Student: The target is a phage tail assembly chaperone from Pseudomonas: MVARPSLNISLISALTVSTAEASARKAEAIERAWRSKMLESTQWLVIRDNEEMDMGEGTTLSAEQFKELLAYRQGLRDWPSTADFPNAEYRPVEPGWLEPVLQEHK

The starting nanobody, numbered sequentially along its chain, is: QVQLVESGGGLVQAGGSLRLSCAASGSIDSIELIGWYRQAPGKQRDFLAVIFDDGDKFYADSVKGRFTISRDNAKNTAYLQMNSLKVEDTAVYYCAARLSDDSRKRYWGQGTQVTVSS

Structure prediction before any mutation:
Amino acid sequence: MVARPSLNISLISALTVSTAEASARKAEAIERAWRSKMLESTQWLVIRDNEEMDMGEGTTLSAEQFKELLAYRQGLRDWPSTADFPNAEYRPVEPGWLEPVLQEHK
Amino acid sequence: QVQLVESGGGLVQAGGSLRLSCAASGSIDSIELIGWYRQAPGKQRDFLAVIFDDGDKFYADSVKGRFTISRDNAKNTAYLQMNSLKVEDTAVYYCAARLSDDSRKRYWGQGTQVTVSS
Repeated sequence: MVARPSLNISLISALTVSTAEASARKAEAIERAWRSKMLESTQWLVIRDNEEMDMGEGTTLSAEQFKELLAYRQGLRDWPSTADFPNAEYRPVEPGWLEPVLQEHK
Repeated sequence: QVQLVESGGGLVQAGGSLRLSCAASGSIDSIELIGWYRQAPGKQRDFLAVIFDDGDKFYADSVKGRFTISRDNAKNTAYLQMNSLKVEDTAVYYCAARLSDDSRKRYWGQGTQVTVSS
């Protein structure tokens, strides 16, 4: 069996690097889009809490929930700077109460 | 009941620094966070920074990198260190405390004026 003709070693290396770079850029784009969507979808909770501080009524989020929201949103902001970016397995973990609240808002 | 008293406001030139203090008294063991807010004339009161009883800190984007919140537990006092002040930082600065219980109660200080001149 005749071995397939090989490309120039430099060309093979360049093609391999280009494919890996394209995959990395795609993963980064996906993760940045997801991050932006989550920041946008949770922004109203921050605005509501700020308004509730002024209105004389108690806040809808407890102090602990407010901390979890702020920590999650800070994790989202920092996501592109972390060592695990853009591996989706290591995305910031949202608070358990958040998804039901976002669904009711829709 | 929790009482908060702000101090450290004043007149400062742009580029200068101030440190605000928020002294807490009363039923202070139930405080989970102390936050700083400001209100410029004709504007809504805006969130700036918060420090939780475990030391975790969070900032509004508008002040991140220029303002630092801290706490001295022995004095029951939170601080806002404000550097690189701009004319647009002119406002009344308020601290607020929120309790850890499910009442969601919160307490405000009376405010301290910060004026930044060019």

Tutor: Every structure and verdict here comes from computation, with no affinities measured.

Student: The first trial makes the swaps D54S and F58L in the binder's CDR2. What happens?

Tutor: Predicted binding is much weaker. Binder D54 forms a salt bridge with target K67, and F58 lies against target L70, A71 and Q74. Serine drops the charge and leucine the ring. Either loss could matter, but the variant can't be placed reliably.

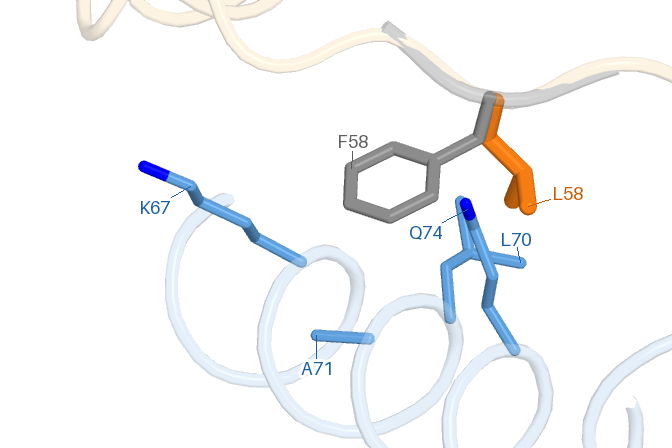
F58L, overlaid on the earlier pose near target K67, L70, A71 and Q74, with the old side chain gray, the new one orange and target residues blue. Dashes in these pictures mark polar contacts in a single prediction; some don't hold up in repeat predictions, and the text doesn't count them.

Student: How about I28T in CDR1 with R98Y in CDR3?

Tutor: The calculation strongly disfavors them and settles on no pose. I28 has no regular contact, whereas R98 pairs with target D49, touches M53, T59 and F66, and hydrogen-bonds to T59 and the L61 backbone. Tyrosine can't supply that charge, making it the likelier culprit.

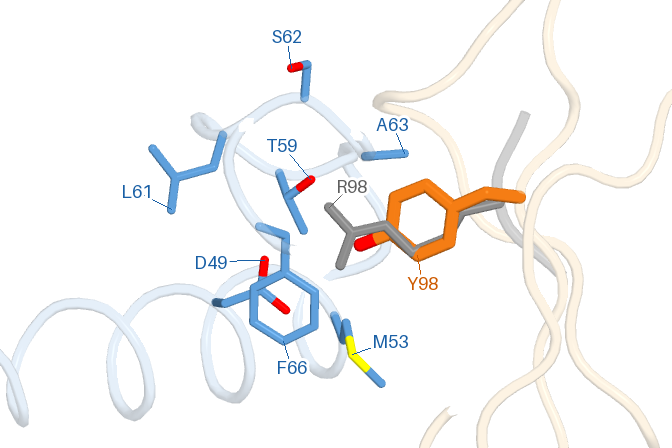
R98Y beside target D49, M53, T59, L61 and F66.

Student: And F52L in CDR2 with R106K in CDR3?

Tutor: That variant is predicted to bind far worse. F52 rests against target K67, while R106 touches target M53 and G56 and hydrogen-bonds to the E52 and E57 backbones. Both swaps are conservative, and without a dependable pose the contacts offer no explanation.

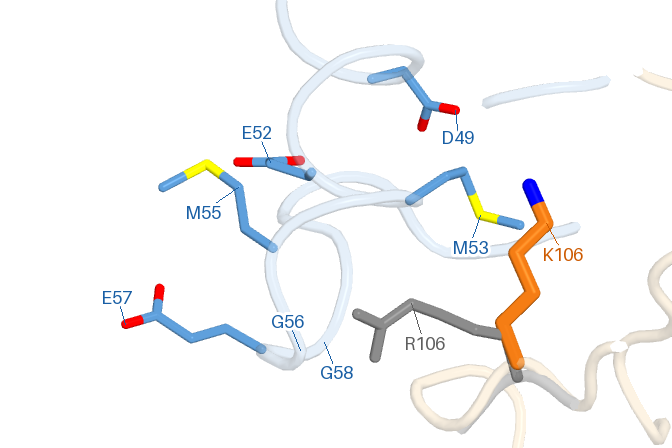
R106K, overlaid on the earlier pose near target E52, M53, G56 and E57.

Student: What about L33V in CDR1, D54G, F58R, and R104K in CDR3?

Tutor: The predicted effect is strongly negative, and the pose is uncertain. L33 only grazes the target, but the charge at 54 and ring at 58 both go. So does R104, which hydrogen-bonds to the target's T59 and T60 backbones and touches L61 and S62. No single swap can be blamed.

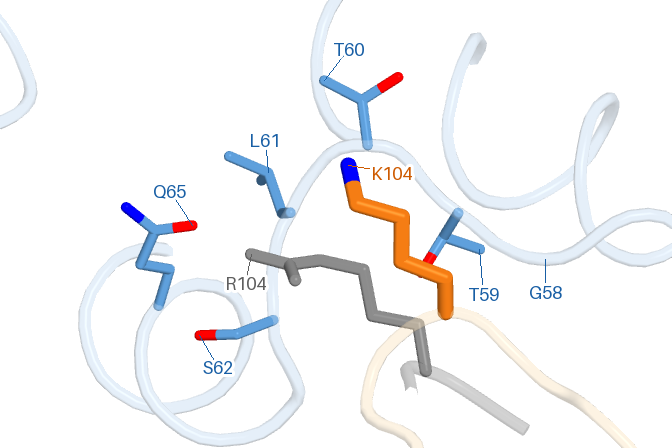
R104K beside target T59, T60, L61 and S62.

Student: Next come D56I in CDR2 and R106W.

Tutor: Predicted binding is weaker. Isoleucine still touches target K67 but loses D56's salt bridge to it. Tryptophan exchanges R106's hydrogen bonds for contact with target M53 and F66. Binder R98 also loses its pairing with target D49, and framework R45 and F47 their backbone bonds to target N50. The new nonpolar contact apparently doesn't cover those losses.

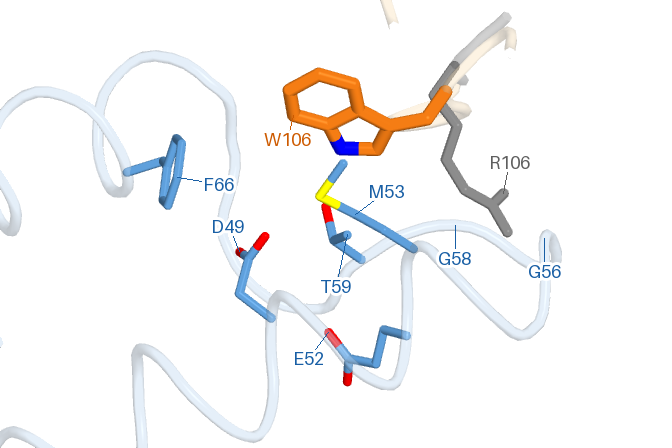
R106W beside target D49, E52, M53 and F66.

Student: What of E32I in CDR1 with R106G?

Tutor: This pair is predicted to bind better and becomes the working design. I32 touches target A63 as glutamate did, a sensible neighbor for a nonpolar side chain. G106 gives up arginine's bonds and just brushes target M53. Binder S103 now reaches target A63, and R104 pairs backbones with target T59, though R98 loses some contacts. Perhaps glycine lets CDR3 settle differently, but the swaps share the credit.

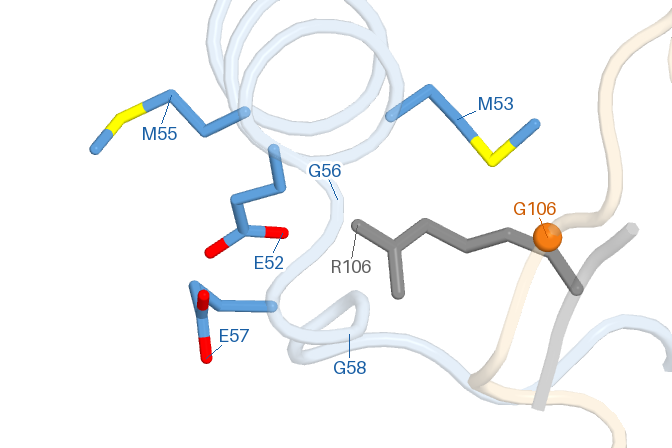
R106G beside target E52, M53, G56 and E57.

Student: On that design, what do I34T in CDR1 and D56L do?

Tutor: Their predicted effect is negative. Position 34 makes no lasting contact either way. L56 stays against target K67 without the salt bridge, and binder F58 loses a contact with that lysine. The missing charge may cost something in this setting, or threonine may disturb the nanobody's core.

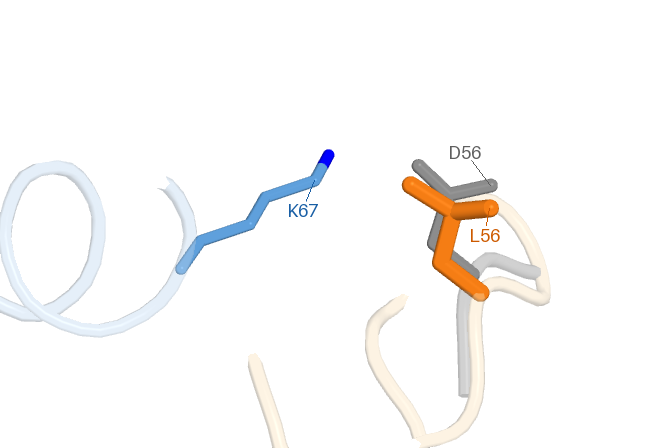
D56L beside target K67.

Student: And F58M with G106K?

Tutor: They are heavily disfavored by the calculation. Methionine keeps F58's contacts with target K67, L70 and A71, and K106 even adds a salt bridge to target D49, though binder R98 leaves target M53. The contacts don't explain so large a drop, and a new salt bridge is evidently no guarantee.

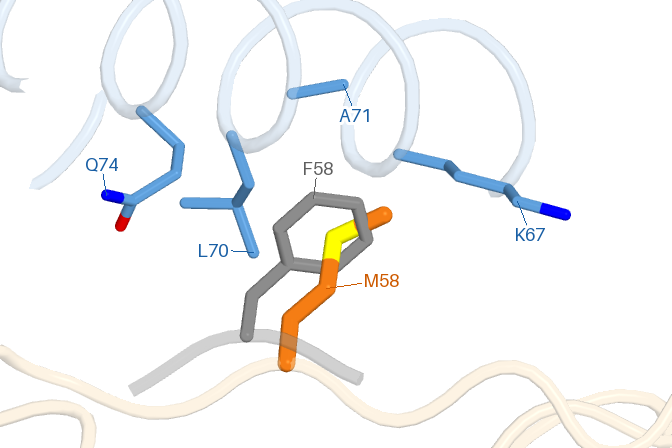
F58M beside target K67, L70 and A71.

Student: Suppose we take L33F with F58V.

Tutor: Predicted binding falls sharply. F33 gains firmer contact with target A63 and F66, but the short valine reaches only L70. The framework suffers too: Y37 leaves target M53, and R45 and F47 lose their bonds to target N50. Shifting bulk from 58 to 33 may unseat the binder.

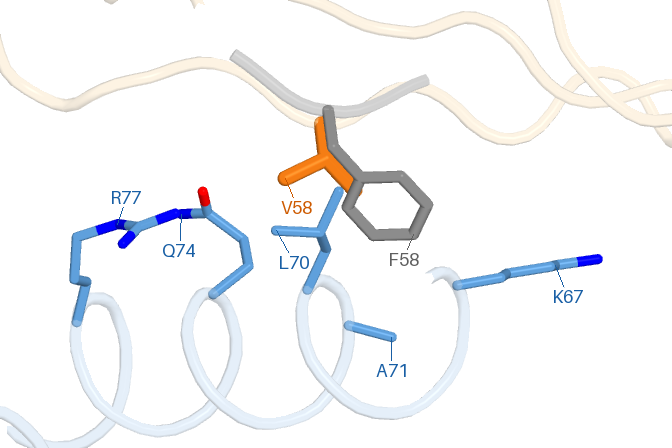
F58V beside target K67, L70 and A71.

Student: What about D54N and F58R, plus S103G and R104G in CDR3?

Tutor: The variant is predicted to bind much worse, with no trustworthy placement. It loses the charge facing target K67, the ring on L70 and A71, and the side chains against A63 and the T59 to S62 loop. Paired glycines may also loosen CDR3.

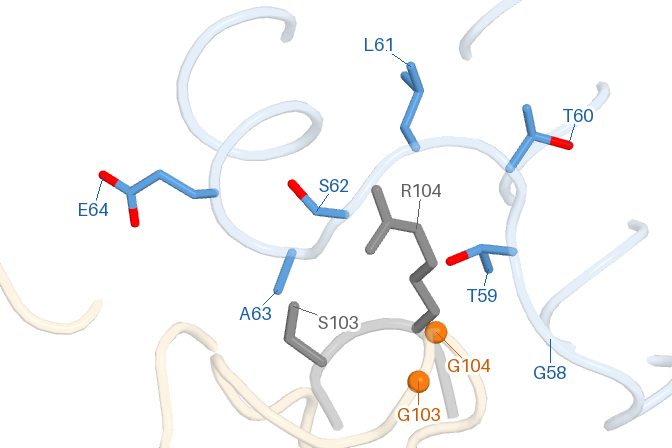
S103G and R104G beside target T59, T60, S62 and A63.

Student: How do F52A and Y59V, both in CDR2, fare?

Tutor: The calculation favors them, so both join the working design. Alanine still touches target K67, and valine gives up only a faint contact with target R77. Binder L33 now meets target F66 and K67, and framework Q44 meets target D54, while binder D56 and F58 let go of K67. Removing the ring at 52 may let L33 move in, although neither swap is tested alone.

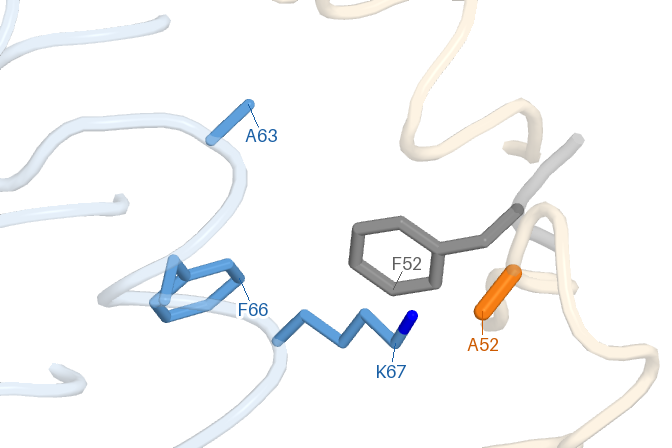
F52A beside target A63, F66 and K67.

Student: From there, what about L33F with S103A?

Tutor: The predicted effect is large and negative, and no pose is convincing. S103 by now only skims target G58, while L33 sits against target F66 and K67. I suspect a rigid ring fits poorly in leucine's place.

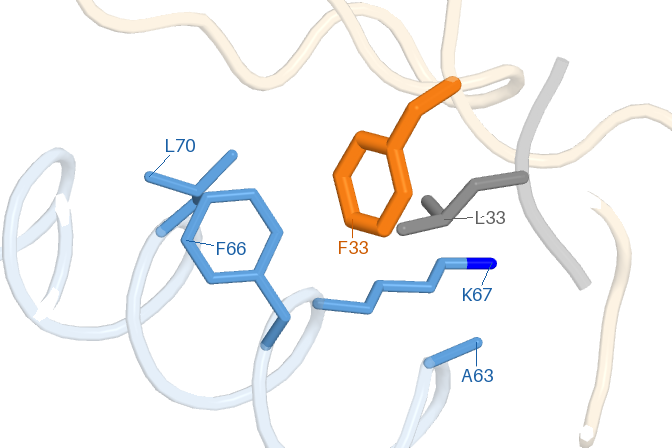
L33F beside target A63, F66, K67 and L70.

Student: And L33W with F58M?

Tutor: Predicted binding is far weaker, and the placement is unresolved. Tryptophan could crowd target F66 and K67, while methionine removes the flat surface that F58 lays on target L70, A71 and Q74.

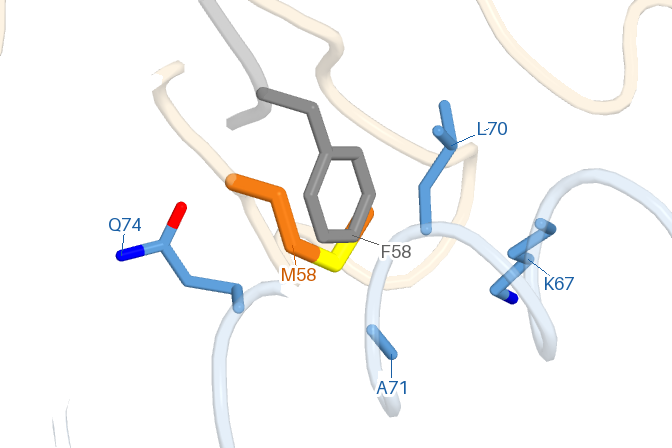
F58M beside target L70, A71 and Q74.

Student: What does L33N with F58L give?

Tutor: A design predicted to bind far worse. N33 trades contact with target F66 and K67 for a hydrogen bond to the A63 backbone. L58 keeps target L70 and A71 but misses Q74. Several framework contacts vanish, and binder D61 nears target D78, a like charge. The whole fit appears to shift.

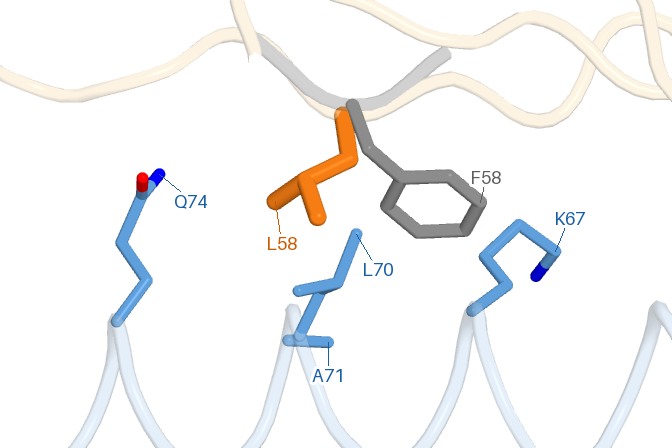
F58L beside target L70, A71 and Q74, with the old binder overlaid on the new pose.

Student: Then L33Q with V50H in CDR2?

Tutor: The calculation comes down hard against them. Histidine makes fuller contact with target L70 than valine does, but glutamine loses target K67 and scarcely reaches F66. Binder Q44 and R45 lose contact and hydrogen bonds, respectively, with target D54. Polar groups may be poorly suited to this greasy patch.

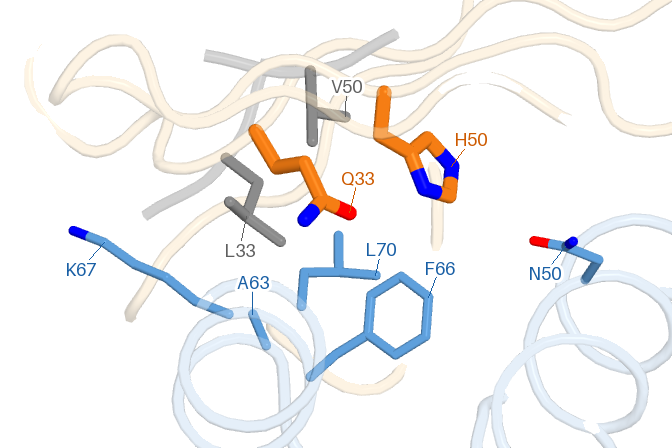
L33Q and V50H beside target F66, K67 and L70.

Student: How about L33T with G106Y?

Tutor: Predicted binding is much weaker. Threonine keeps none of leucine's contacts. Tyrosine touches target M53 and T59, yet the same framework links to target D54 disappear. Threonine may be too short, or tyrosine may hold the surfaces apart.

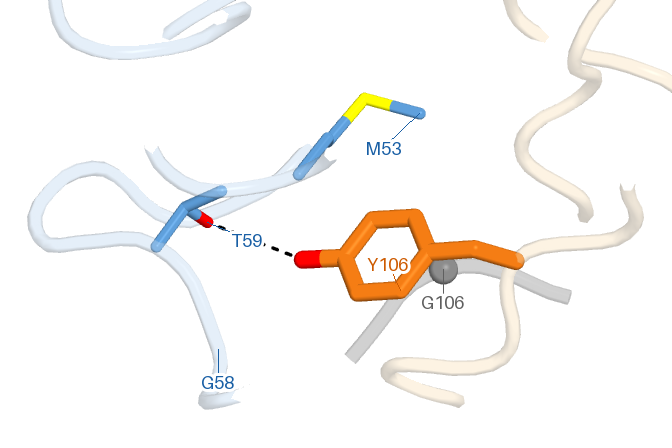
G106Y beside target M53, G58 and T59.

Student: What about D53P, D56L and F58Y in CDR2, with L99D in CDR3?

Tutor: The predicted effect is positive, and the set enters the working design. Y58 keeps the ring against target L70 and Q74, and now touches and hydrogen-bonds to R73 and R77, which suits its hydroxyl. Binder V59 adds a backbone bond to target R77. L56 covers target K67, L70 and A71. D56 had already lost its salt bridge, which may be why leucine works here but not earlier. P53 gives up a salt bridge to target K67, and D99, like L99, hardly meets target A63. Positions 56 and 58 look most helpful, though neither is isolated.

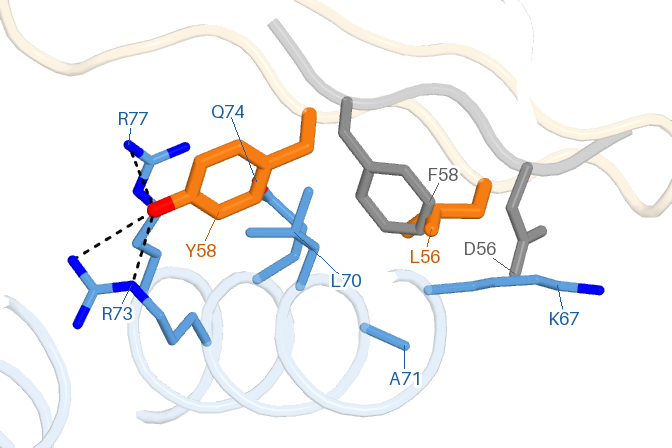
F58Y and D56L beside target K67, L70, A71, R73, Q74 and R77.

Student: And Y58R with K105Y in CDR3?

Tutor: That pair is strongly disfavored, with no credible pose. Arginine removes the ring and would put positive charge near target R73 and R77. Tyrosine replaces a lysine lying against the target's acidic E57. Either could hurt.

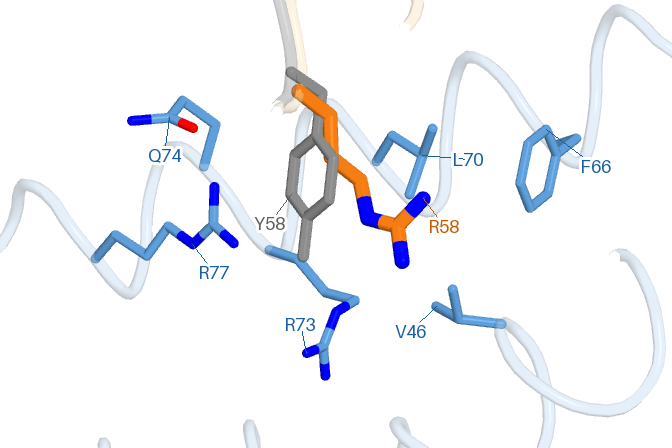
Y58R, overlaid on the earlier pose near target L70, R73, Q74 and R77.

Student: Which design is best overall?

Tutor: The one carrying E32I, F52A, D53P, D56L, F58Y, Y59V, L99D and R106G. It is predicted to bind far better than the start, with a confidently modelled interface.

Its sequence is: QVQLVESGGGLVQAGGSLRLSCAASGSIDSIILIGWYRQAPGKQRDFLAVIAPDGLKYVADSVKGRFTISRDNAKNTAYLQMNSLKVEDTAVYYCAARDSDDSRKGYWGQGTQVTVSS

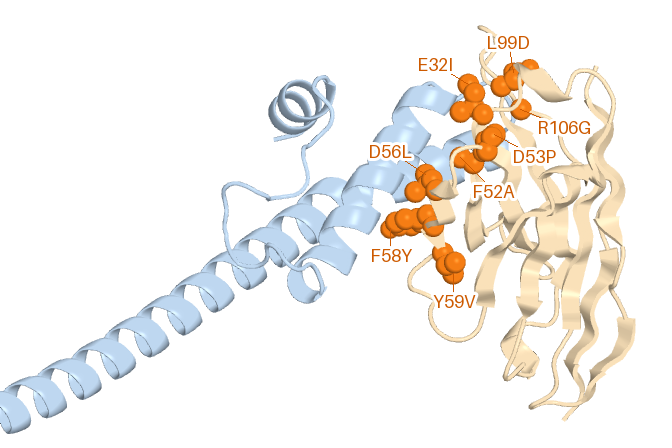
The final complex, with the target pale blue, the binder pale orange and side chains that differ from the start as orange spheres.

Student: So what does this target want from a binder?

Tutor: Along the target helix from A63 to R77, the predictions favor nonpolar cover with polar partners at the edges. That means I32, L33, a small A52 and L56 around target K67, with binder D54 supplying its salt bridge. Position 58 favors an aromatic ring over target L70, ideally a tyrosine reaching R73 and R77, and binder D61 pairs with R77.

On the neighboring helix and loop, they favor keeping R98 for target D49, R104 along target T59 to S62, and glycine at 106. The framework contributes too, with Y37 and W108 on target M53, and Q44, R45 and F47 around target N50 and D54.

The calculation disfavors every variant that replaces L33, binder D54, R98 or R104, removes the ring at 58, or puts lysine or an aromatic at 106. Those swaps always come with others, so they are patterns to avoid, with no single cause proven.